Engineer: A phenylalanine juts from a helix at the site we are studying on the target, a DUF4826 family protein from Alteromonadales.

The target sequence is MSDSDNKKPEQMTEENRSAWVREQYQKATKYMAEKGLVVESVATEESRYVAPLVAVWKLQAMDKQSYWVISGDLPADHIPVANAVDGREALRNFSMKWQLQAQNLMANAADNTQVEFANLLVSRAEGLYQMFDNEKLWTTNAS

The starting design, a 68-residue minibinder, is MSVVEKLFGLKEVVKIFRRVAEEYDDEEIKRLAREIIEDYKNGSVDDASEKGIRLSMRKKRLKREQAQ

Co-folded model of the target and the binder:
Amino acid sequence: MSDSDNKKPEQMTEENRSAWVREQYQKATKYMAEKGLVVESVATEESRYVAPLVAVWKLQAMDKQSYWVISGDLPADHIPVANAVDGREALRNFSMKWQLQAQNLMANAADNTQVEFANLLVSRAEGLYQMFDNEKLWTTNAS
Amino acid sequence: MSVVEKLFGLKEVVKIFRRVAEEYDDEEIKRLAREIIEDYKNGSVDDASEKGIRLSMRKKRLKREQAQ
Repeated sequence: MSDSDNKKPEQMTEENRSAWVREQYQKATKYMAEKGLVVESVATEESRYVAPLVAVWKLQAMDKQSYWVISGDLPADHIPVANAVDGREALRNFSMKWQLQAQNLMANAADNTQVEFANLLVSRAEGLYQMFDNEKLWTTNAS
Repeated sequence: MSVVEKLFGLKEVVKIFRRVAEEYDDEEIKRLAREIIEDYKNGSVDDASEKGIRLSMRKKRLKREQAQ
């Protein structure tokens, strides 16, 4: 059932926020499964989200290792849990990783399309850094 | 305009690669462009970036073949 009556995105309702969070969790677990990592559990108290932008998950896979996984209106990525002490530092780590990947894309660009792709990845990395740097996102008990 | 709002601009990257897939007559470029779109929706930055490099290399190879 296609429902266009809900095209008022002025503010997220609690229902819409909860649905978005569930969708992001499923995207994160699907991403992990495609990497060969079957998610066993989530550390909800260490996982964070800023709806509708990004979610950072602390997930334990069946290999007994834990990972920070990012999802949202952006491609997913993961790093070993040891690379960041919390979700905030994980965003910084993803930002730095994506900047390095953008540099590699730029170095190999064949035409302006590849340059545009690299520049958009830099823009995404800068957005992750801004979230990392925003104290309001990390000083609440919603962590 | 904040950089946070530009996170939602990943849809712009998807649109770019849809166009690439439609504009090129090369099956490998079409496949890579479509896979990059899938990676942005459900995959990973690592996979998208690797395929982006492979797409660049394929474009460069085709350009060399057309020049010779």

How do they fit together?

Analyst: Every structure and binding outcome here is computed, and none is measured. That phenylalanine is target Phe117, which meets Val13 and Phe17 on the binder's second helix and Tyr40 on its third. The binder's first helix lies by target Arg124, while its fourth runs from target Pro75 and Trp98 to the loop around Ala110. This design is our first baseline, and each mutant is compared with the best binder so far.

Engineer: Does binding survive Phe8→Ser intact?

Analyst: Yes, and it is predicted to improve greatly. Phe8, in the loop after the binder's first helix, rests against target Leu53 and Asp73, whereas serine keeps no consistent contact. Elsewhere, binder Val45 reaches target Leu121, and binder Ser56 hydrogen-bonds to the backbone of target Ala110. Removing the bulky ring may let the binder settle better. This mutant becomes the baseline.

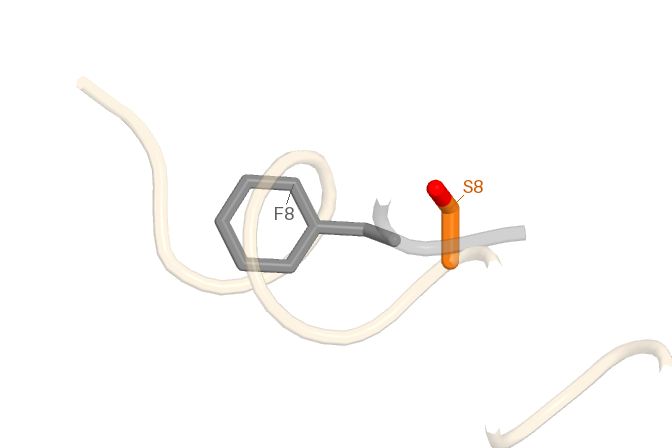
Phe8→Ser, with the old side chain in gray and the new in orange; target residues, blue in the close-ups, are too distant to appear here. In every panel, a dashed line is a polar contact in that particular model; the description keeps to bonds found in a majority of the models.

Engineer: With Phe17→Arg, would you call the result a stronger or weaker binder?

Analyst: Far weaker, by prediction. Binder Phe17 lies against target Phe117, and with arginine the complex cannot be placed reliably. I infer that a flexible, charged side chain is a poor replacement for the nonpolar ring. The baseline keeps Phe17.

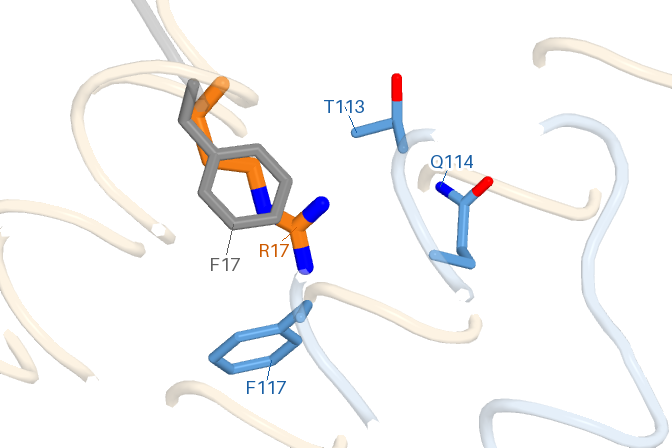
Phe17→Arg laid onto the earlier pose, beside target Thr113, Gln114 and Phe117.

Engineer: Suppose we swap in Lys60→Arg. Is that an upgrade?

Analyst: No, the prediction is more of a wash. On the binder's fourth helix, both side chains touch target Ala110 and hydrogen-bond to the backbone of Asn108. Arginine also bonds to the target's Ala109 backbone, but binder Ser56 loses its bond to Ala110. Either long, positive side chain seems to suit this loop, and lysine stays.

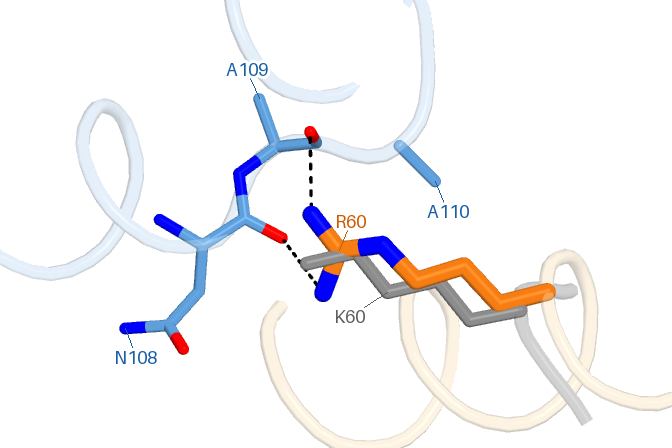
Lys60→Arg beside target Asn108, Ala109 and Ala110.

Engineer: Is Asp46→Gln likely to hurt the interaction?

Analyst: No, predicted binding stays about the same. Asp46, early in the fourth helix, forms a salt bridge with target Lys97 and a hydrogen bond with Gln101, but sits near the like charge of target Asp77. Neutral glutamine only grazes Lys97 and Gln101. Attraction and repulsion may disappear together and cancel out. We keep aspartate.

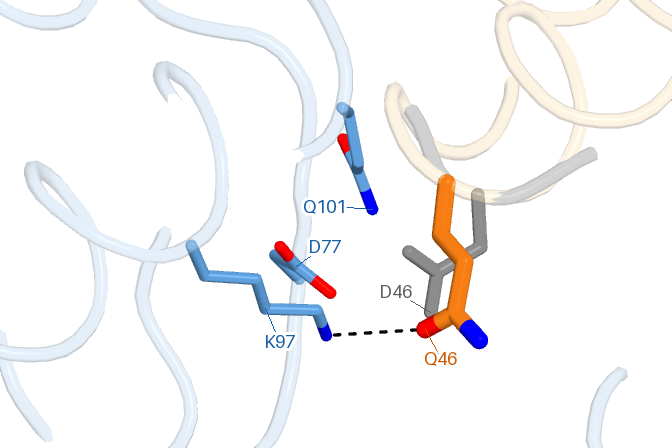
Asp46→Gln among target Asp77, Lys97 and Gln101.

Engineer: Relative to the baseline, would Val45→Ile raise or lower binding?

Analyst: Raise it, the prediction says. Both residues nestle among target Pro75, Asp77, Trp98 and Leu121, with a backbone hydrogen bond to Ala76. The partners are unchanged, so isoleucine's extra carbon probably fills this largely nonpolar pocket more fully. Binder Tyr40 also gains contact with target Leu120. The baseline now carries Phe8→Ser + Val45→Ile.

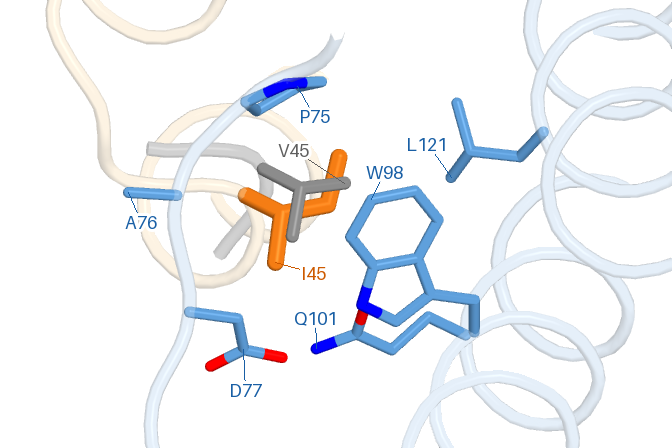
Val45→Ile among target Pro75, Ala76, Asp77, Trp98 and Leu121.

Engineer: What is the net effect of Val4→Asp?

Analyst: A net loss in predicted binding. Val4, on the binder's first helix, brushes target Pro52, while aspartate brushes target Asp73, and binder Phe17 picks up target Thr113. Nearby negative charges could repel, but such faint contacts do not really explain the loss. Valine stays.

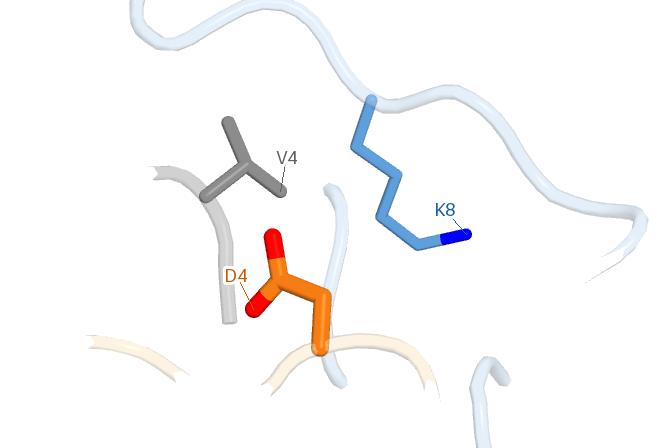
Val4→Asp, with the old binder laid onto the new pose and target Lys8 drawn.

Engineer: Does binding come through Leu7→Trp intact?

Analyst: No, it is predicted to weaken. Leu7, on the first helix, only skims target Asp73 and Arg124 in this baseline. Tryptophan spreads across target Leu53, Asp73, Leu74, Arg124 and Gly127 and hydrogen-bonds to Asp73. Contacts shift elsewhere too, with binder Val13 and Tyr40 both leaving target Leu120. The large ring may win its local contacts at the expense of the overall fit, so we keep leucine.

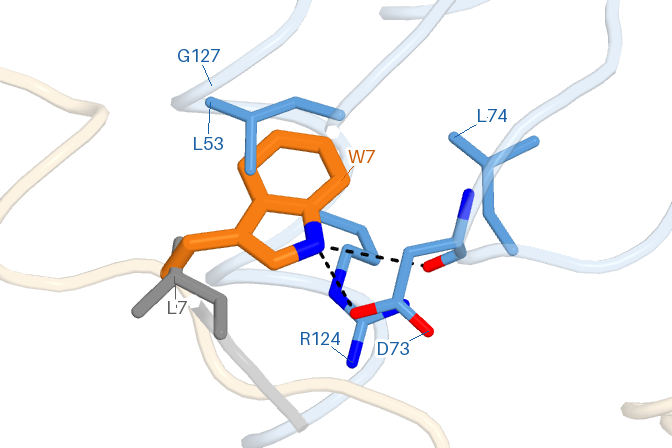
Leu7→Trp among target Leu53, Asp73, Leu74, Arg124 and Gly127.

Engineer: Would Ser56→Lys make a stronger or weaker binder?

Analyst: A much weaker one, as modelled. Ser56, on the fourth helix, hydrogen-bonds to the backbone of target Asn108 and touches Gln114. Lysine still touches Gln114 but bonds to the target's Ala107 backbone instead. Despite new contacts on the first and second helices, binder Ile53 loses target Asn108 and binder Lys59 loses target Ala110. The long side chain probably pushes the helix off this loop. Serine remains.

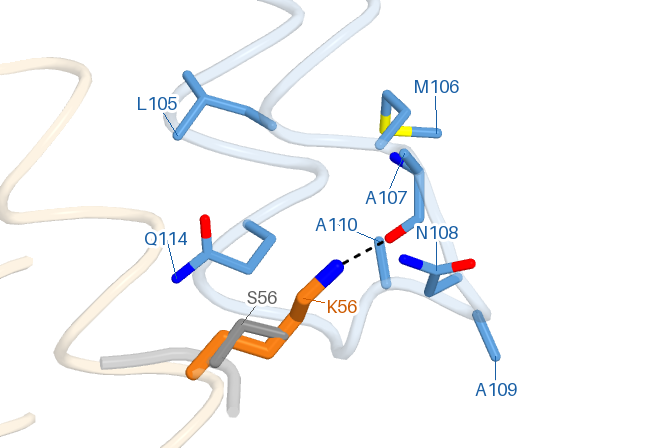
Ser56→Lys beside target Ala107, Asn108, Ala110 and Gln114.

Engineer: Would swapping in Ser44→Gly be an upgrade?

Analyst: Yes, a predicted upgrade. Ser44, in the loop before the fourth helix, lightly touches target Tyr31, Lys35 and Ala76, and glycine just grazes Tyr31 and Ala76. Binder Gly43 trades its backbone hydrogen bond with target Ala76 for one with Lys35, and binder Ser8 gains a backbone bond with target Asp73. Glycine allows backbone angles that other residues resist, which may ease this turn. It joins the baseline.

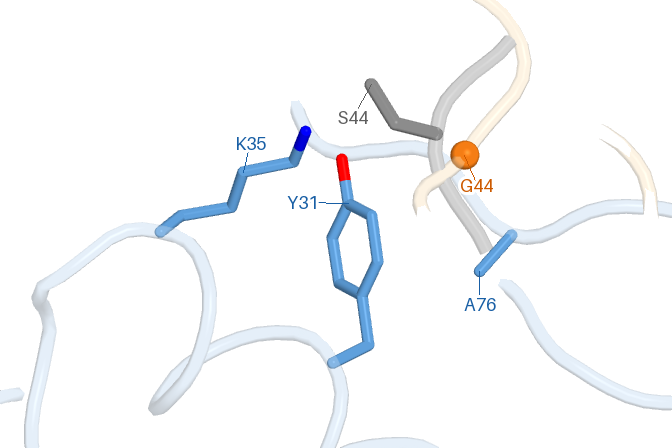
Ser44→Gly near target Tyr31, Lys35 and Ala76.

Engineer: Is Tyr40→Trp likely to do any harm?

Analyst: No, the computed interaction is about the same. Tyr40, on the third helix, rests on target Pro75 and Leu120, and tryptophan extends that to Phe117, Leu121 and Arg124. However, binder Ile53 loses target Leu105, and binder Lys63 loses its bond to the target's Ala110 backbone. Either aromatic ring seems to suit this nonpolar patch. Tyrosine stays.

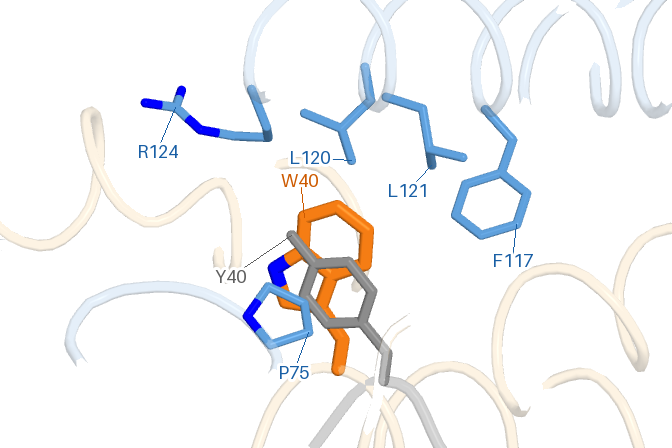
Tyr40→Trp against target Pro75, Phe117, Leu120, Leu121 and Arg124.

Engineer: On the present baseline, would Val4→Asp raise or lower binding?

Analyst: Neither; this time predicted binding is essentially unchanged. Valine and aspartate both touch target Leu53 now, though binder Ile53 loses target Leu105. The earlier penalty may depend on how the first helix sits, so it gives no general rule against charge here. We retain valine.

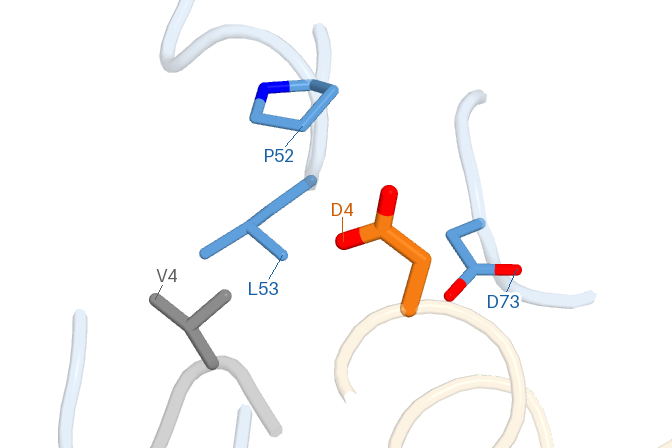
Val4→Asp, with the old binder laid onto the new pose, near target Pro52, Leu53 and Asp73.

Engineer: What is the net effect of Gly44→Val?

Analyst: A large predicted loss. Valine makes only glancing contact with target Tyr31 and Lys35, and its neighbors suffer: binder Gly43 loses its hydrogen bond to target Lys35, and binder Ile45 its backbone bond to target Ala76. With glycine ahead of serine and valine far behind glycine, I infer that this turn accommodates a branched side chain poorly. Glycine stays.

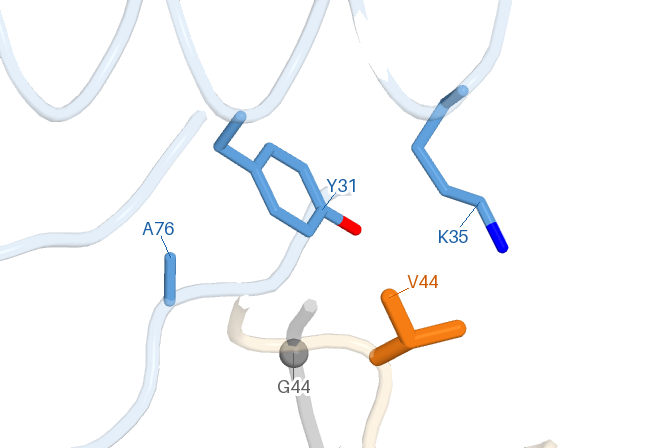
Gly44→Val near target Tyr31, Lys35 and Ala76.

Engineer: Does binding survive Leu55→Glu?

Analyst: No, it is predicted to weaken sharply. Leu55, on the fourth helix, has only a faint contact with target Gln114, yet the glutamate mutant has no dependable bound arrangement. Lost target contacts cannot explain that. Leucine may support the binder's own nonpolar packing, which a charge would disturb. We keep it.

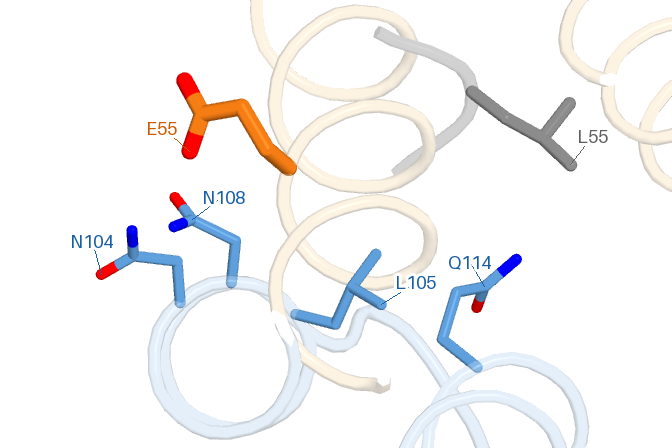
Leu55→Glu laid onto the earlier pose, near target Asn104, Leu105, Asn108 and Gln114.

Engineer: Is the Lys11→Arg mutant stronger or weaker?

Analyst: Neither; it is modelled as comparable. At this position on the second helix, neither side chain holds a lasting target contact, and the positive charge is preserved. The first helix loses some contacts, including binder Leu7's with target Gly127, at no evident cost. Lysine remains.

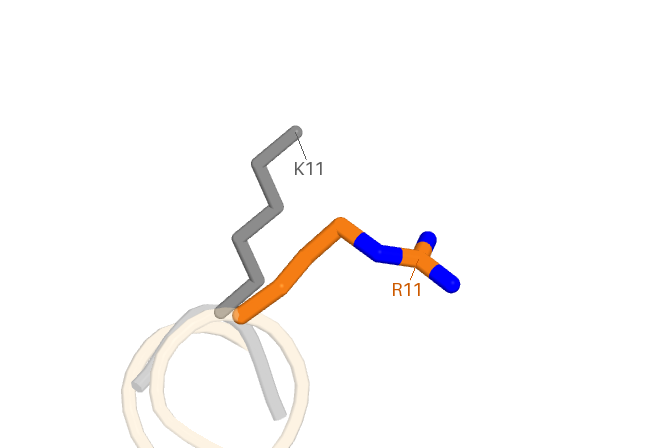
Lys11→Arg, with no target residue near enough to draw.

Engineer: Suppose we try Ile53→Val. Is that an upgrade?

Analyst: No, a predicted wash. Binder Ile53, midway along the fourth helix, lies against target Asn104, Leu105 and Asn108, and valine retains Leu105 and Asn108. Binder Lys6 and Leu7 also lose backbone hydrogen bonds to target Arg124. A slightly shorter branched side chain apparently covers enough of this surface. The baseline keeps isoleucine.

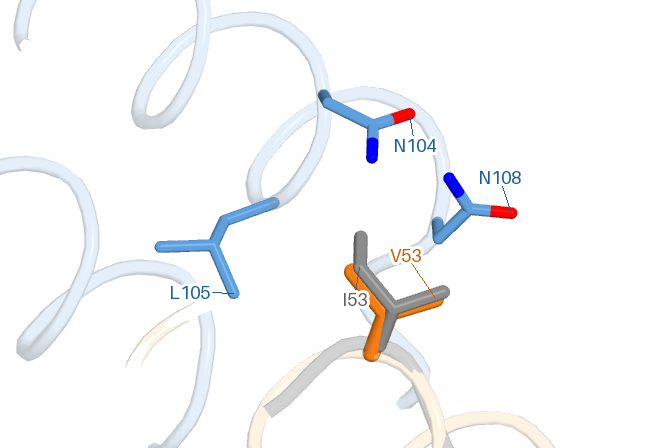
Ile53→Val against target Asn104, Leu105 and Asn108.

Engineer: Is Val20→Tyr likely to hurt the interaction?

Analyst: Yes, it is expected to hurt. Val20, on the second helix, touches target Thr113. Tyrosine keeps that contact and hydrogen-bonds to target Asp111 and Gln114, while binder Ser56 also bonds to Gln114. These gains do not explain the decline, though fitting a large ring between polar groups may cost more than the bonds repay. Valine stays.

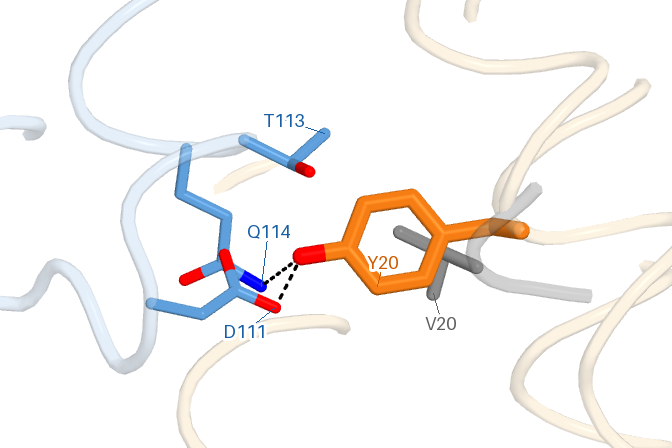
Val20→Tyr beside target Asp111, Thr113 and Gln114.

Engineer: Would Ile16→Val raise or lower binding?

Analyst: Lower it, according to the prediction. Ile16, on the second helix, leans on target Glu116, whereas valine scarcely reaches Glu116 or Thr113. Binder Lys6 gains a salt bridge with target Glu126, but binder Val13 loses target Phe117 and binder Tyr40 loses target Leu120. Isoleucine's length probably helps seat this helix, so it stays.

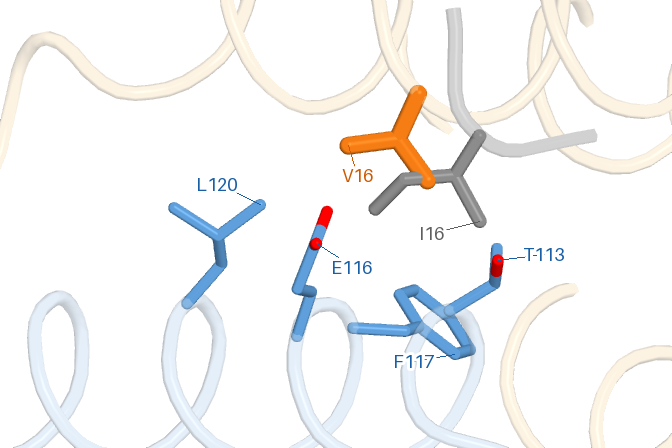
Ile16→Val near target Thr113, Glu116, Phe117 and Leu120.

Engineer: What net effect does Phe17→Gly have?

Analyst: A large net loss in computed binding. Without the ring, this position hardly meets target Phe117, and binder Val13 loses that partner too. Binder Lys6 again bridges to target Glu126, without rescuing the result. Glycine also tends to destabilize helices. Together with the arginine mutant, this suggests a need for nonpolar bulk here. We keep Phe17.

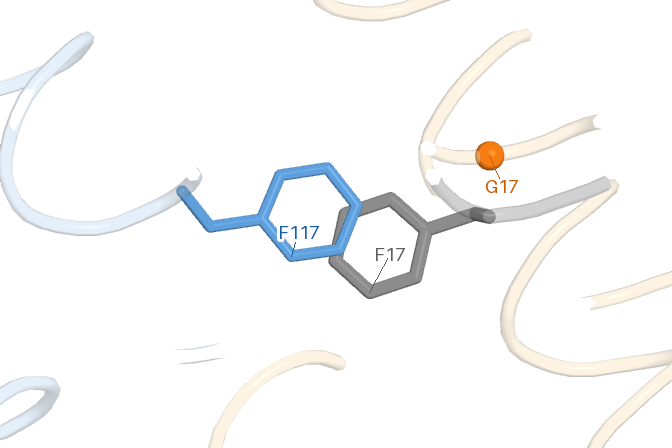
Phe17→Gly opposite target Phe117.

Engineer: Does binding survive Ile53→Ala intact?

Analyst: No, the modelled interaction weakens. Alanine gives up target Asn104 and Asn108 and only brushes Leu105. Binder Tyr40 loses target Leu120, binder Ser8 loses its bond to target Asp73, and binder Gly43 switches from target Lys35 back to Ala76. Since valine is tolerated, alanine seems too small to cover this surface. Isoleucine stays.

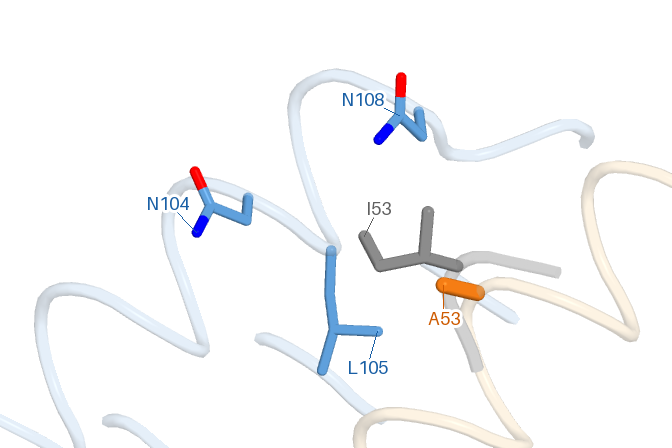
Ile53→Ala opposite target Asn104, Leu105 and Asn108.

Engineer: Which design comes out best overall?

Analyst: The one carrying Phe8→Ser + Ser44→Gly + Val45→Ile. It is predicted to bind far better than the start, and its interface is modelled with confidence.

Its sequence is MSVVEKLSGLKEVVKIFRRVAEEYDDEEIKRLAREIIEDYKNGGIDDASEKGIRLSMRKKRLKREQAQ

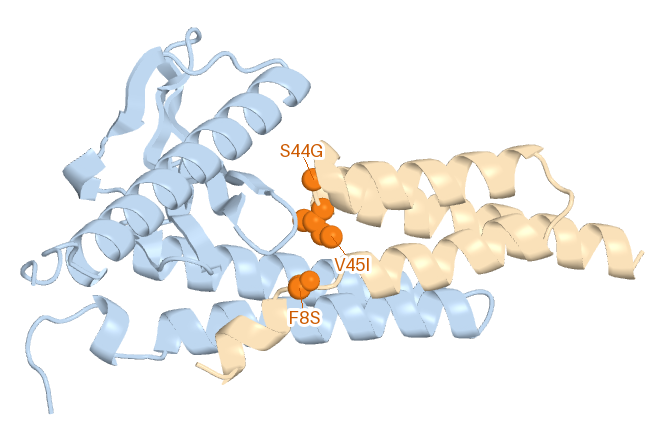
The final complex, with the target in pale blue, the binder in pale orange and the side chains that differ from the start as orange spheres.

Engineer: So what does this target want from a binder?

Analyst: The predictions favor closely fitted nonpolar side chains. These are binder Phe17 against target Phe117, Ile16 beside target Glu116, and Ile45 in the pocket of target Pro75, Trp98 and Leu121. Binder position 40 takes tyrosine or tryptophan over target Pro75 and Leu120, and position 53 takes isoleucine or valine against target Leu105. They also favor small residues in the binder's loops, serine at 8 and glycine at 44. Facing the target's loop around Asn108, they favor serine at 56 and accept lysine or arginine at 60.

They disfavor large replacements at binder positions 7, 20 and 56, branching at 44, and charge at 17 or 55. They also count against trimming 16 to valine, 17 to glycine or 53 to alanine. Extra contacts alone do not ensure better predicted binding: the favored substitutions appear to help the whole binder sit well against the target.